The binder covers a surface of an Lrp/AsnC family transcriptional regulator where an exposed β-strand runs beside a helix and continues into a loop. Every structure and every effect on binding described here is computed by a structure prediction model, not measured in a laboratory.

Target sequence: MISGTLDDIDREILAALTADARVPLVAIAARVHLSRNAVKQRMERMERDGVIAGYTVVPGAAAARGVTAIVMVYRSDRMRDDRVIATLRGIPEVVRCDVLSGEYDLFVTLHAATMDRIGQIWEQVAAIPGVADTVTAVSLTRAIDRS

Starting minibinder sequence: RLTRREARREQVAYLRERGLIEIVVELDENGEVDSAFFAFRRKAMEGYTWDDLVDIFEEAIEELAEELAQ

In silico complex, binder last:
Amino acid sequence: MISGTLDDIDREILAALTADARVPLVAIAARVHLSRNAVKQRMERMERDGVIAGYTVVPGAAAARGVTAIVMVYRSDRMRDDRVIATLRGIPEVVRCDVLSGEYDLFVTLHAATMDRIGQIWEQVAAIPGVADTVTAVSLTRAIDRS
Amino acid sequence: RLTRREARREQVAYLRERGLIEIVVELDENGEVDSAFFAFRRKAMEGYTWDDLVDIFEEAIEELAEELAQ
Repeated sequence: MISGTLDDIDREILAALTADARVPLVAIAARVHLSRNAVKQRMERMERDGVIAGYTVVPGAAAARGVTAIVMVYRSDRMRDDRVIATLRGIPEVVRCDVLSGEYDLFVTLHAATMDRIGQIWEQVAAIPGVADTVTAVSLTRAIDRS
Repeated sequence: RLTRREARREQVAYLRERGLIEIVVELDENGEVDSAFFAFRRKAMEGYTWDDLVDIFEEAIEELAEELAQ
């Protein structure tokens, strides 16, 4: 592992890409006063080092549909039994699982295509050995967009 | 004798009054539902299927949206 400290030029490159991932290399190079090749080398290093994990698209409302739910889990058997977390890891709709310190010890974020699928996961989670109870919150958004 | 919708609205009122479900609805500038939230604890809802809960939540959201629009 090499020192992960980014210099000011690396940060400028990241800022430009964050603002517009399709920004041309020549525009970045002009902005940071380097050659295109020097910018390319810095980007490739940041990709190899995991500073840039990848590039993605943000889908528009017409392409993105789904239901978000939060499930707070109370486990009857404490911390070292990771069967609950291991099971959750196998559910693709679990997009986040945080360990909490409090009455509930897991905070699970779900994103699924349908309410029926949320229900299936809700039943599956309750059936995992070690789950004593859950609190479930479902967020519903407007299904119709005329813009 | 109550219709299915009237029976469901009584069920929603019962559950909300006892704090067994929580509902929040926000309307957009046109008075239509923009977002909605509902929450419940599994142990408090024993005997309810997921389909029951969805029906309850849809009715509760509709009822609350009507109240906010009036």

The binder's second strand pairs with the target strand, while its second helix faces the target helix. The binder has 70 residues, and every target residue named here has a higher number. Each design is built from and compared with the working design, the best so far.

## Design 1

Problem: What does Arg42→Ala + Ile61→Leu do, in the loop after the pairing strand and in the second helix?

Solution: The calculation disfavors it. Ala42 keeps the backbone hydrogen bond to target Thr134 but loses arginine's contacts with Trp122 and Ala126 and its salt bridge to Glu123. Ile61 only grazes the target to begin with, so the missing arginine is the likelier cause.

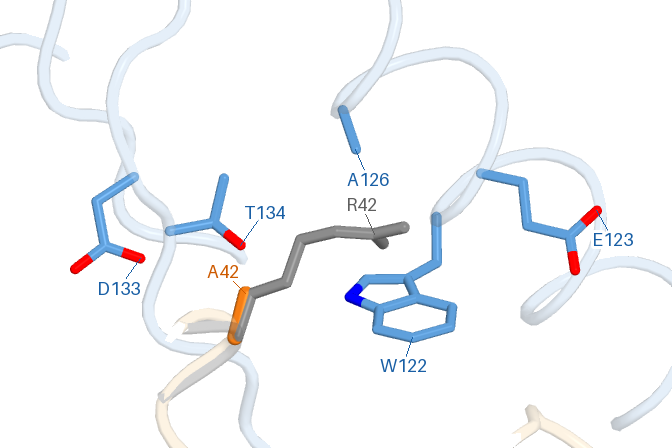
Arg42→Ala, with the old side chain gray, the new one orange, and target residues including Trp122, Glu123 and Ala126 blue. Dashes in these pictures mark polar contacts in a single prediction; a bond that most other predictions lack is treated as absent in the text.

## Design 2

Problem: How does Phe40→Gln + Arg42→Lys + Lys43→Arg fare, where strand meets loop?

Solution: It is strongly disfavored. The swapped basic residues keep their partners, whereas Gln40 still meets target Trp122 but no longer rests against Thr136. A polar amide probably fills this space less well than an aromatic ring.

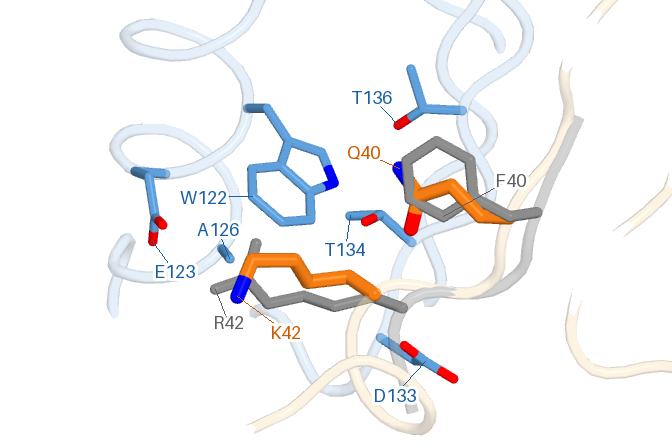
Arg42→Lys and Phe40→Gln near target Trp122, Glu123 and Thr136.

## Design 3

Problem: What follows from Arg41→Val + Arg42→Gln + Trp50→Met, spanning strand, loop and second helix?

Solution: The calculation heavily disfavors it and cannot place the binder reliably. In the working design, Arg41 forms a salt bridge with target Asp133, and Trp50 lies against Met115, Ile118, Gly119 and Trp122. Replacing both along with Arg42 may remove too much support.

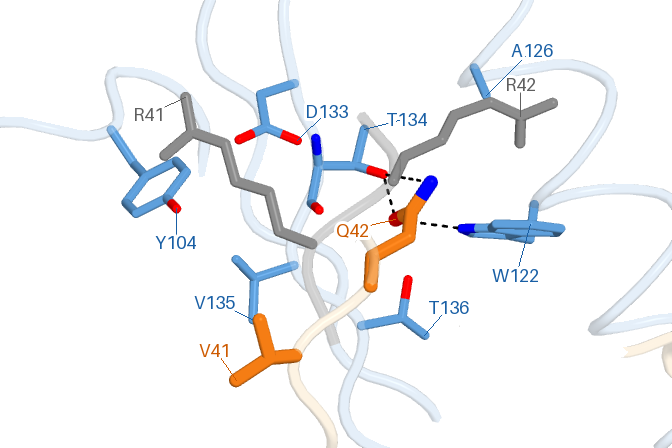
Arg42→Gln and Arg41→Val with target Trp122, Asp133 and Val135.

## Design 4

Problem: What about Arg42→Ile + Trp50→Thr + Ile61→Tyr, in the loop and second helix?

Solution: This is strongly disfavored, and the binder's position is uncertain. Short, branched side chains plausibly cannot reach around target Trp122 as Arg42 and Trp50 do.

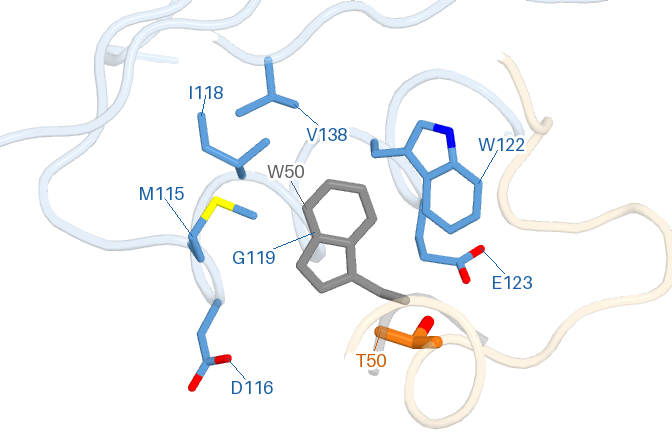
Trp50→Thr, laid onto the earlier design's pose, with target Met115, Gly119 and Trp122.

## Design 5

Problem: How does Ser35→Leu + Lys43→Arg + Trp50→Leu compare, across strand, loop and helix?

Solution: It is disfavored. Leu50 retains target Gly119 and Trp122 but loses Ile118 and Met115, and it has no ring NH to donate a hydrogen bond to the Met115 backbone. Leu35, like the serine, only skims the target and seems to offer little in return.

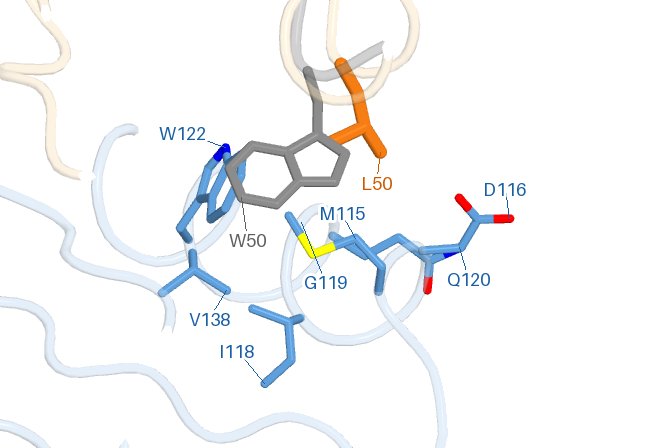
Trp50→Leu beside target Met115, Ile118, Gly119 and Trp122.

## Design 6

Problem: What is the effect of Phe37→His + Lys43→Arg, in the pairing strand and loop?

Solution: The calculation has no clear preference. His37 loosens the contact with target Ser139, while Arg43 adds a salt bridge to Asp133 and a hydrogen bond to the Ala132 backbone. These changes may cancel, or each may matter little.

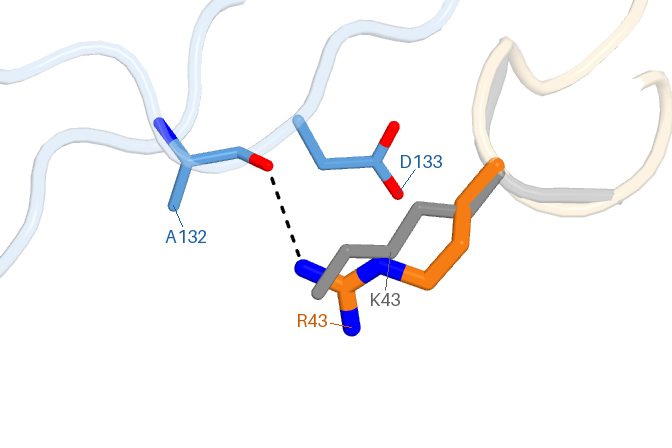
Lys43→Arg with target Ala132 and Asp133.

## Design 7

Problem: Where does Asp34→Ser + Ala39→Leu + Lys43→His lead, along the same stretch?

Solution: The design is disfavored. Leu39 reaches target Val135 as well as Ala137, but Ser34 loses the backbone pairing with Arg142, and His43 trades a hydrogen bond to Asp133 for one to Ala132. Binder Phe38 also loses packing, so no single cause stands out.

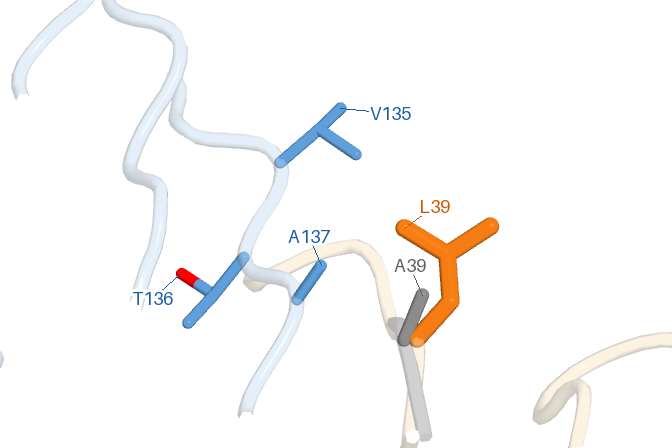
Ala39→Leu near target Val135, Thr136 and Ala137.

## Design 8

Problem: What happens with Asp34→Glu + Trp50→Tyr, in the pairing strand and second helix?

Solution: It is disfavored by a wide margin, and the binder shifts. Tyr50 meets target Trp122 and Glu123, abandoning Met115, Ile118 and Gly119, while Glu34 loses the backbone bond to Arg142. An aromatic ring alone may not replace tryptophan's size and hydrogen-bond geometry.

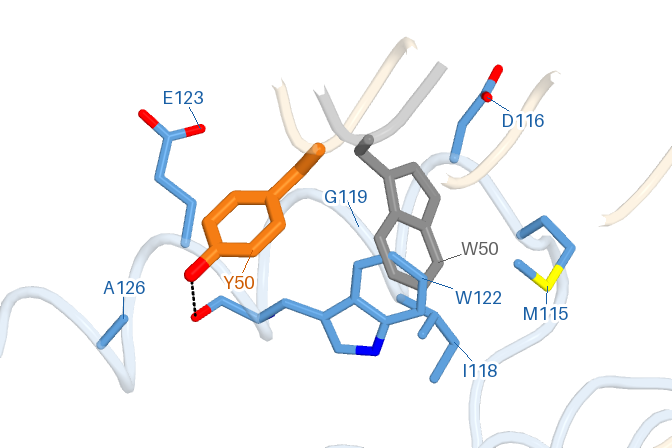
Trp50→Tyr with target Met115, Trp122 and Glu123.

## Design 9

Problem: How does Phe37→Val + Ala39→Met fare, on one face of the pairing strand?

Solution: The calculation favors it, making it the working design. Val37 keeps the contact with target Ser139, and Met39 extends from Ala137 to Val135. Valine's preference for strands and methionine's flexible, nonpolar reach may both help, although leucine's similar reach does not rescue design 7. The gain comes despite reduced packing by binder Phe38 and loss of the Arg42 salt bridge.

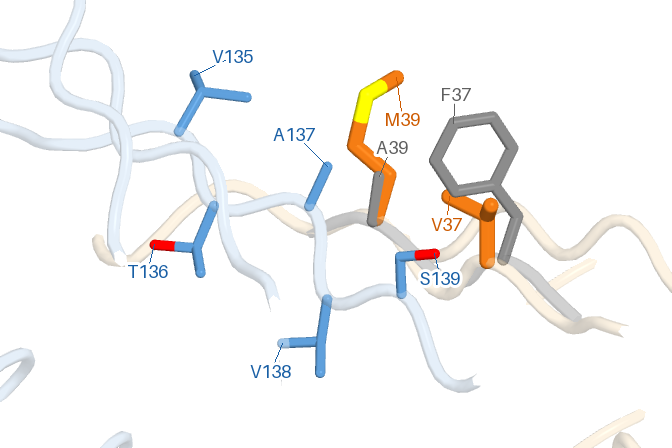
Ala39→Met and Phe37→Val beside target Val135, Ala137 and Ser139.

## Design 10

Problem: What does Phe38→Ala + Asp55→Leu do, in the pairing strand and second helix?

Solution: It is neither favored nor disfavored. Ala38 preserves the backbone bond to target Val138, by now Phe38's only steady contact, so the ring appears dispensable. Neither residue at position 55 engages the target consistently.

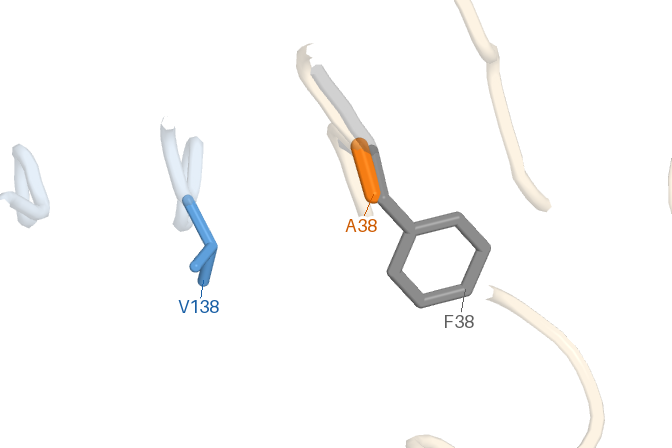
Phe38→Ala with target Val138.

## Design 11

Problem: What comes of Arg42→Tyr + Trp50→Leu, in the loop and second helix?

Solution: The pair is strongly disfavored, with no dependable arrangement of the complex. As in designs 3 and 4, both original residues adjoin target Trp122, suggesting that their joint loss undermines the hold on the target helix.

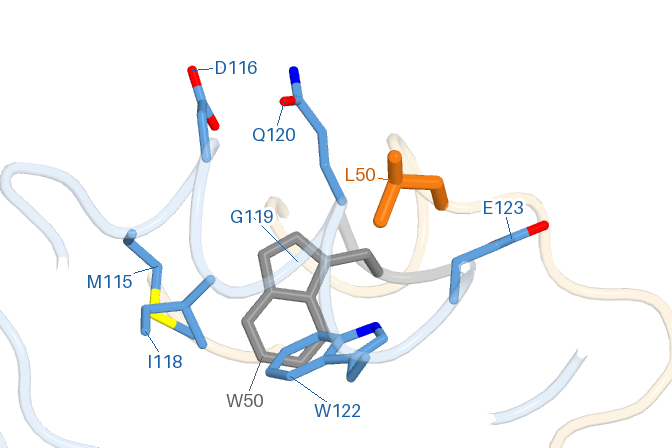
Trp50→Leu with target Met115, Gly119 and Trp122.

## Design 12

Problem: How does Glu22→Gln + Phe38→Ala compare, with one substitution in each strand?

Solution: It comes out about level. Position 22 has no lasting target contact either way, and Ala38 again keeps its backbone bond. Binder Arg42 regains its salt bridge to Glu123, while Asp28 loses its own to Arg142, perhaps an even trade.

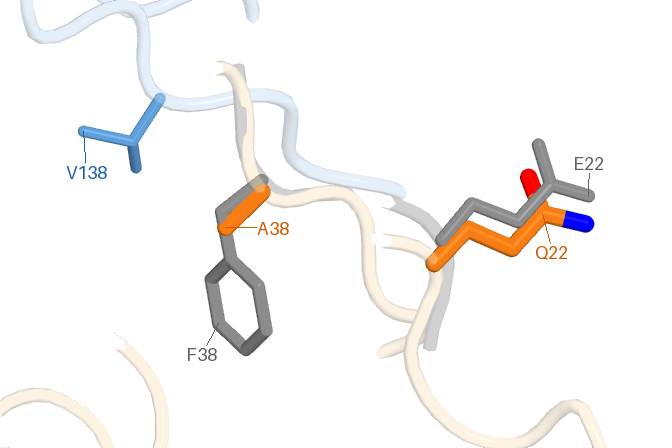
Phe38→Ala and Glu22→Gln with target Val138.

## Design 13

Problem: What results from Phe38→Ala + Ala44→Asp + Asp55→Leu, across strand, loop and helix?

Solution: It is favored, and all three substitutions enter the working design. Only Asp44 distinguishes it from design 10, so that change tips the balance in this background, despite making no steady target contact. It may reshape the loop, since binder Met45 now touches Trp122 and Arg42 settles against Thr134. The Asp28 salt bridge is lost.

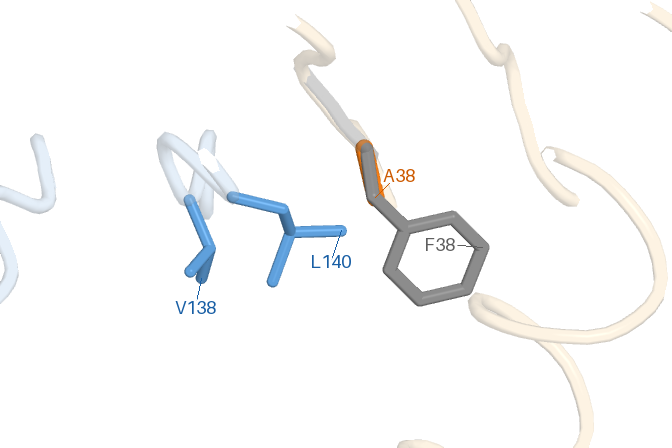
Phe38→Ala near target Val138 and Leu140.

## Design 14

Problem: What about Ala36→Asn + Arg41→Lys + Lys43→Phe, in the pairing strand and loop?

Solution: The calculation sharply disfavors it and gives no trustworthy placement. In the working design, Ala36 pairs with the backbone of target Leu140, while Arg41 and Lys43 both engage Asp133. Disturbing both ends of the pairing may be responsible.

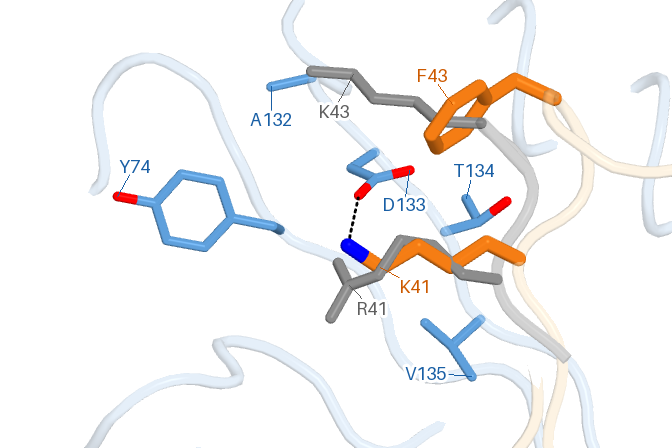
Arg41→Lys and Lys43→Phe with target Tyr74, Asp133 and Val135.

## Design 15

Problem: What is the effect of Arg4→Pro + Asp52→Glu, one in each helix?

Solution: The prediction is essentially unchanged. Neither position holds a target contact before or after, and proline is often tolerated near the start of a helix.

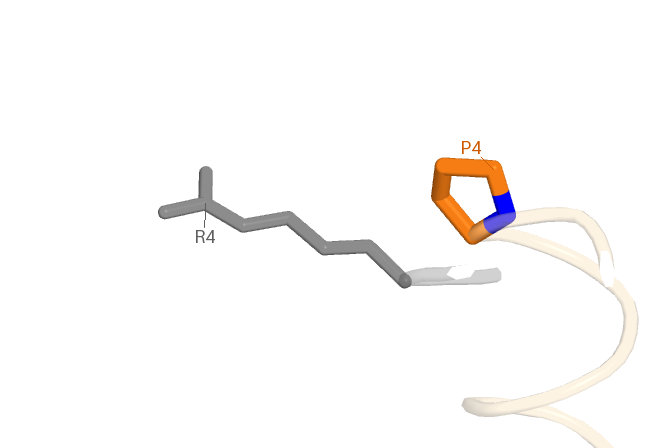
Arg4→Pro, with no target residue close enough to be drawn.

## Design 16

Problem: How does Met39→Tyr + Leu53→Tyr fare, in the pairing strand and second helix?

Solution: It is heavily disfavored. Tyr39 keeps target Ala137 but loses Val135. Tyr53 still touches Trp122, yet binder Met45 no longer does, and Arg42 loses its packing against Thr134. The bulky rings may fit poorly and displace the loop.

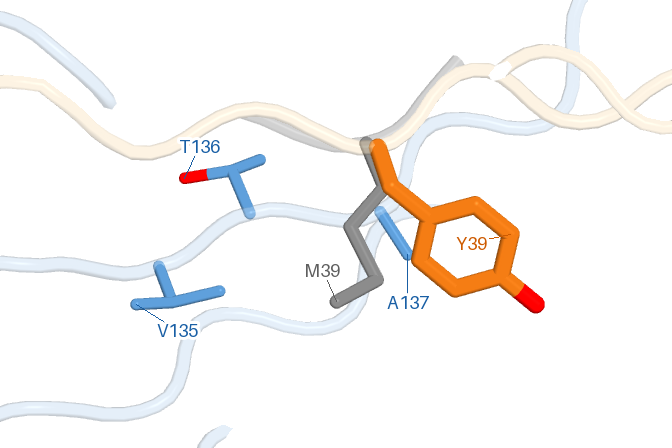
Met39→Tyr beside target Val135, Thr136 and Ala137.

## Design 17

Problem: What follows from Phe40→Met + Arg42→Glu + Leu53→Lys, in strand, loop and helix?

Solution: The calculation strongly disfavors this combination. Met40 gives up packing against target Thr136, Glu42 brings negative charge near Asp133, and Lys53 leaves Trp122. Binder Trp50 also loses Met115. Charge repulsion and poorer nonpolar cover probably both contribute.

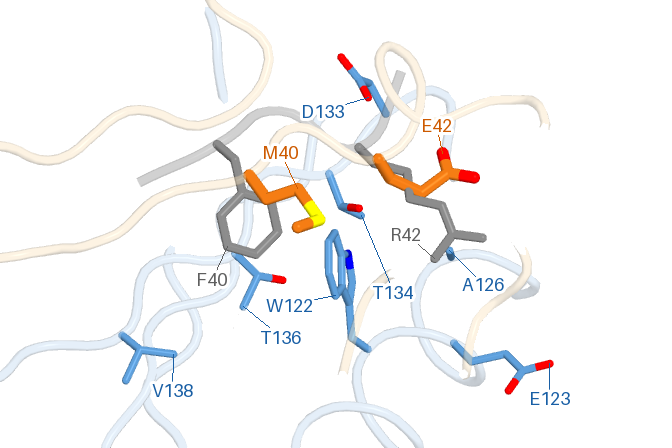
Arg42→Glu and Phe40→Met with target Trp122, Asp133 and Thr136.

## Design 18

Problem: What happens with Arg41→Asp + Arg42→Asn + Asp51→His, in the same three segments?

Solution: It is disfavored by a large margin. Asp41 turns the salt bridge with target Asp133 into a meeting of like charges, a likely penalty. Asn42 hydrogen-bonds to Trp122 but loses Ala126. His51 removes a negative charge near Asp116, but any benefit is outweighed.

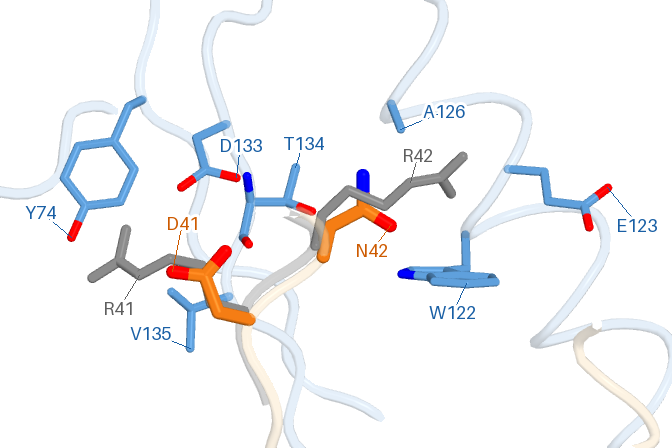
Arg42→Asn and Arg41→Asp near target Trp122, Ala126 and Asp133.

## What the predictions favor

The best overall is design 13, which carries Phe37→Val + Phe38→Ala + Ala39→Met + Ala44→Asp + Asp55→Leu. It is favored over the start, and its interface is predicted with confidence.

Final sequence: RLTRREARREQVAYLRERGLIEIVVELDENGEVDSAVAMFRRKDMEGYTWDDLVLIFEEAIEELAEELAQ

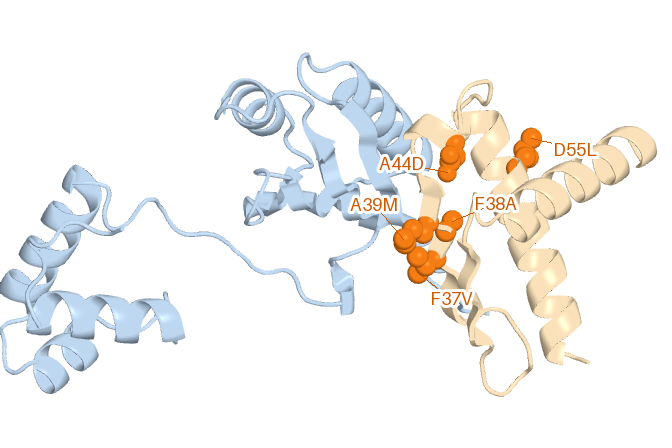
The final complex, with the target pale blue, the binder pale orange, and side chains that differ from the start as orange spheres.

The predictions favor a binder whose backbone at positions 36, 38, 40 and 42 pairs with target Leu140, Val138, Thr136 and Thr134. Alanine suffices at 38. A flexible, nonpolar methionine at 39 covers Val135 and Ala137 and is favored together with valine at 37. Basic residues at 41 and 43 suit the acidic Asp133.

On the target helix, the preferred arrangement surrounds Trp122 with binder Phe40, Arg42, Met45, Trp50 and Leu53, with Asp44 apparently helping indirectly. Every design that replaces Arg42 or Trp50 is disfavored, though always alongside other substitutions. The predictions therefore favor keeping arginine's long reach and tryptophan's broad, hydrogen-bonding ring, and avoiding acids at 41 or 42, loss of the ring at 40, charge at 53, and tyrosines together at 39 and 53.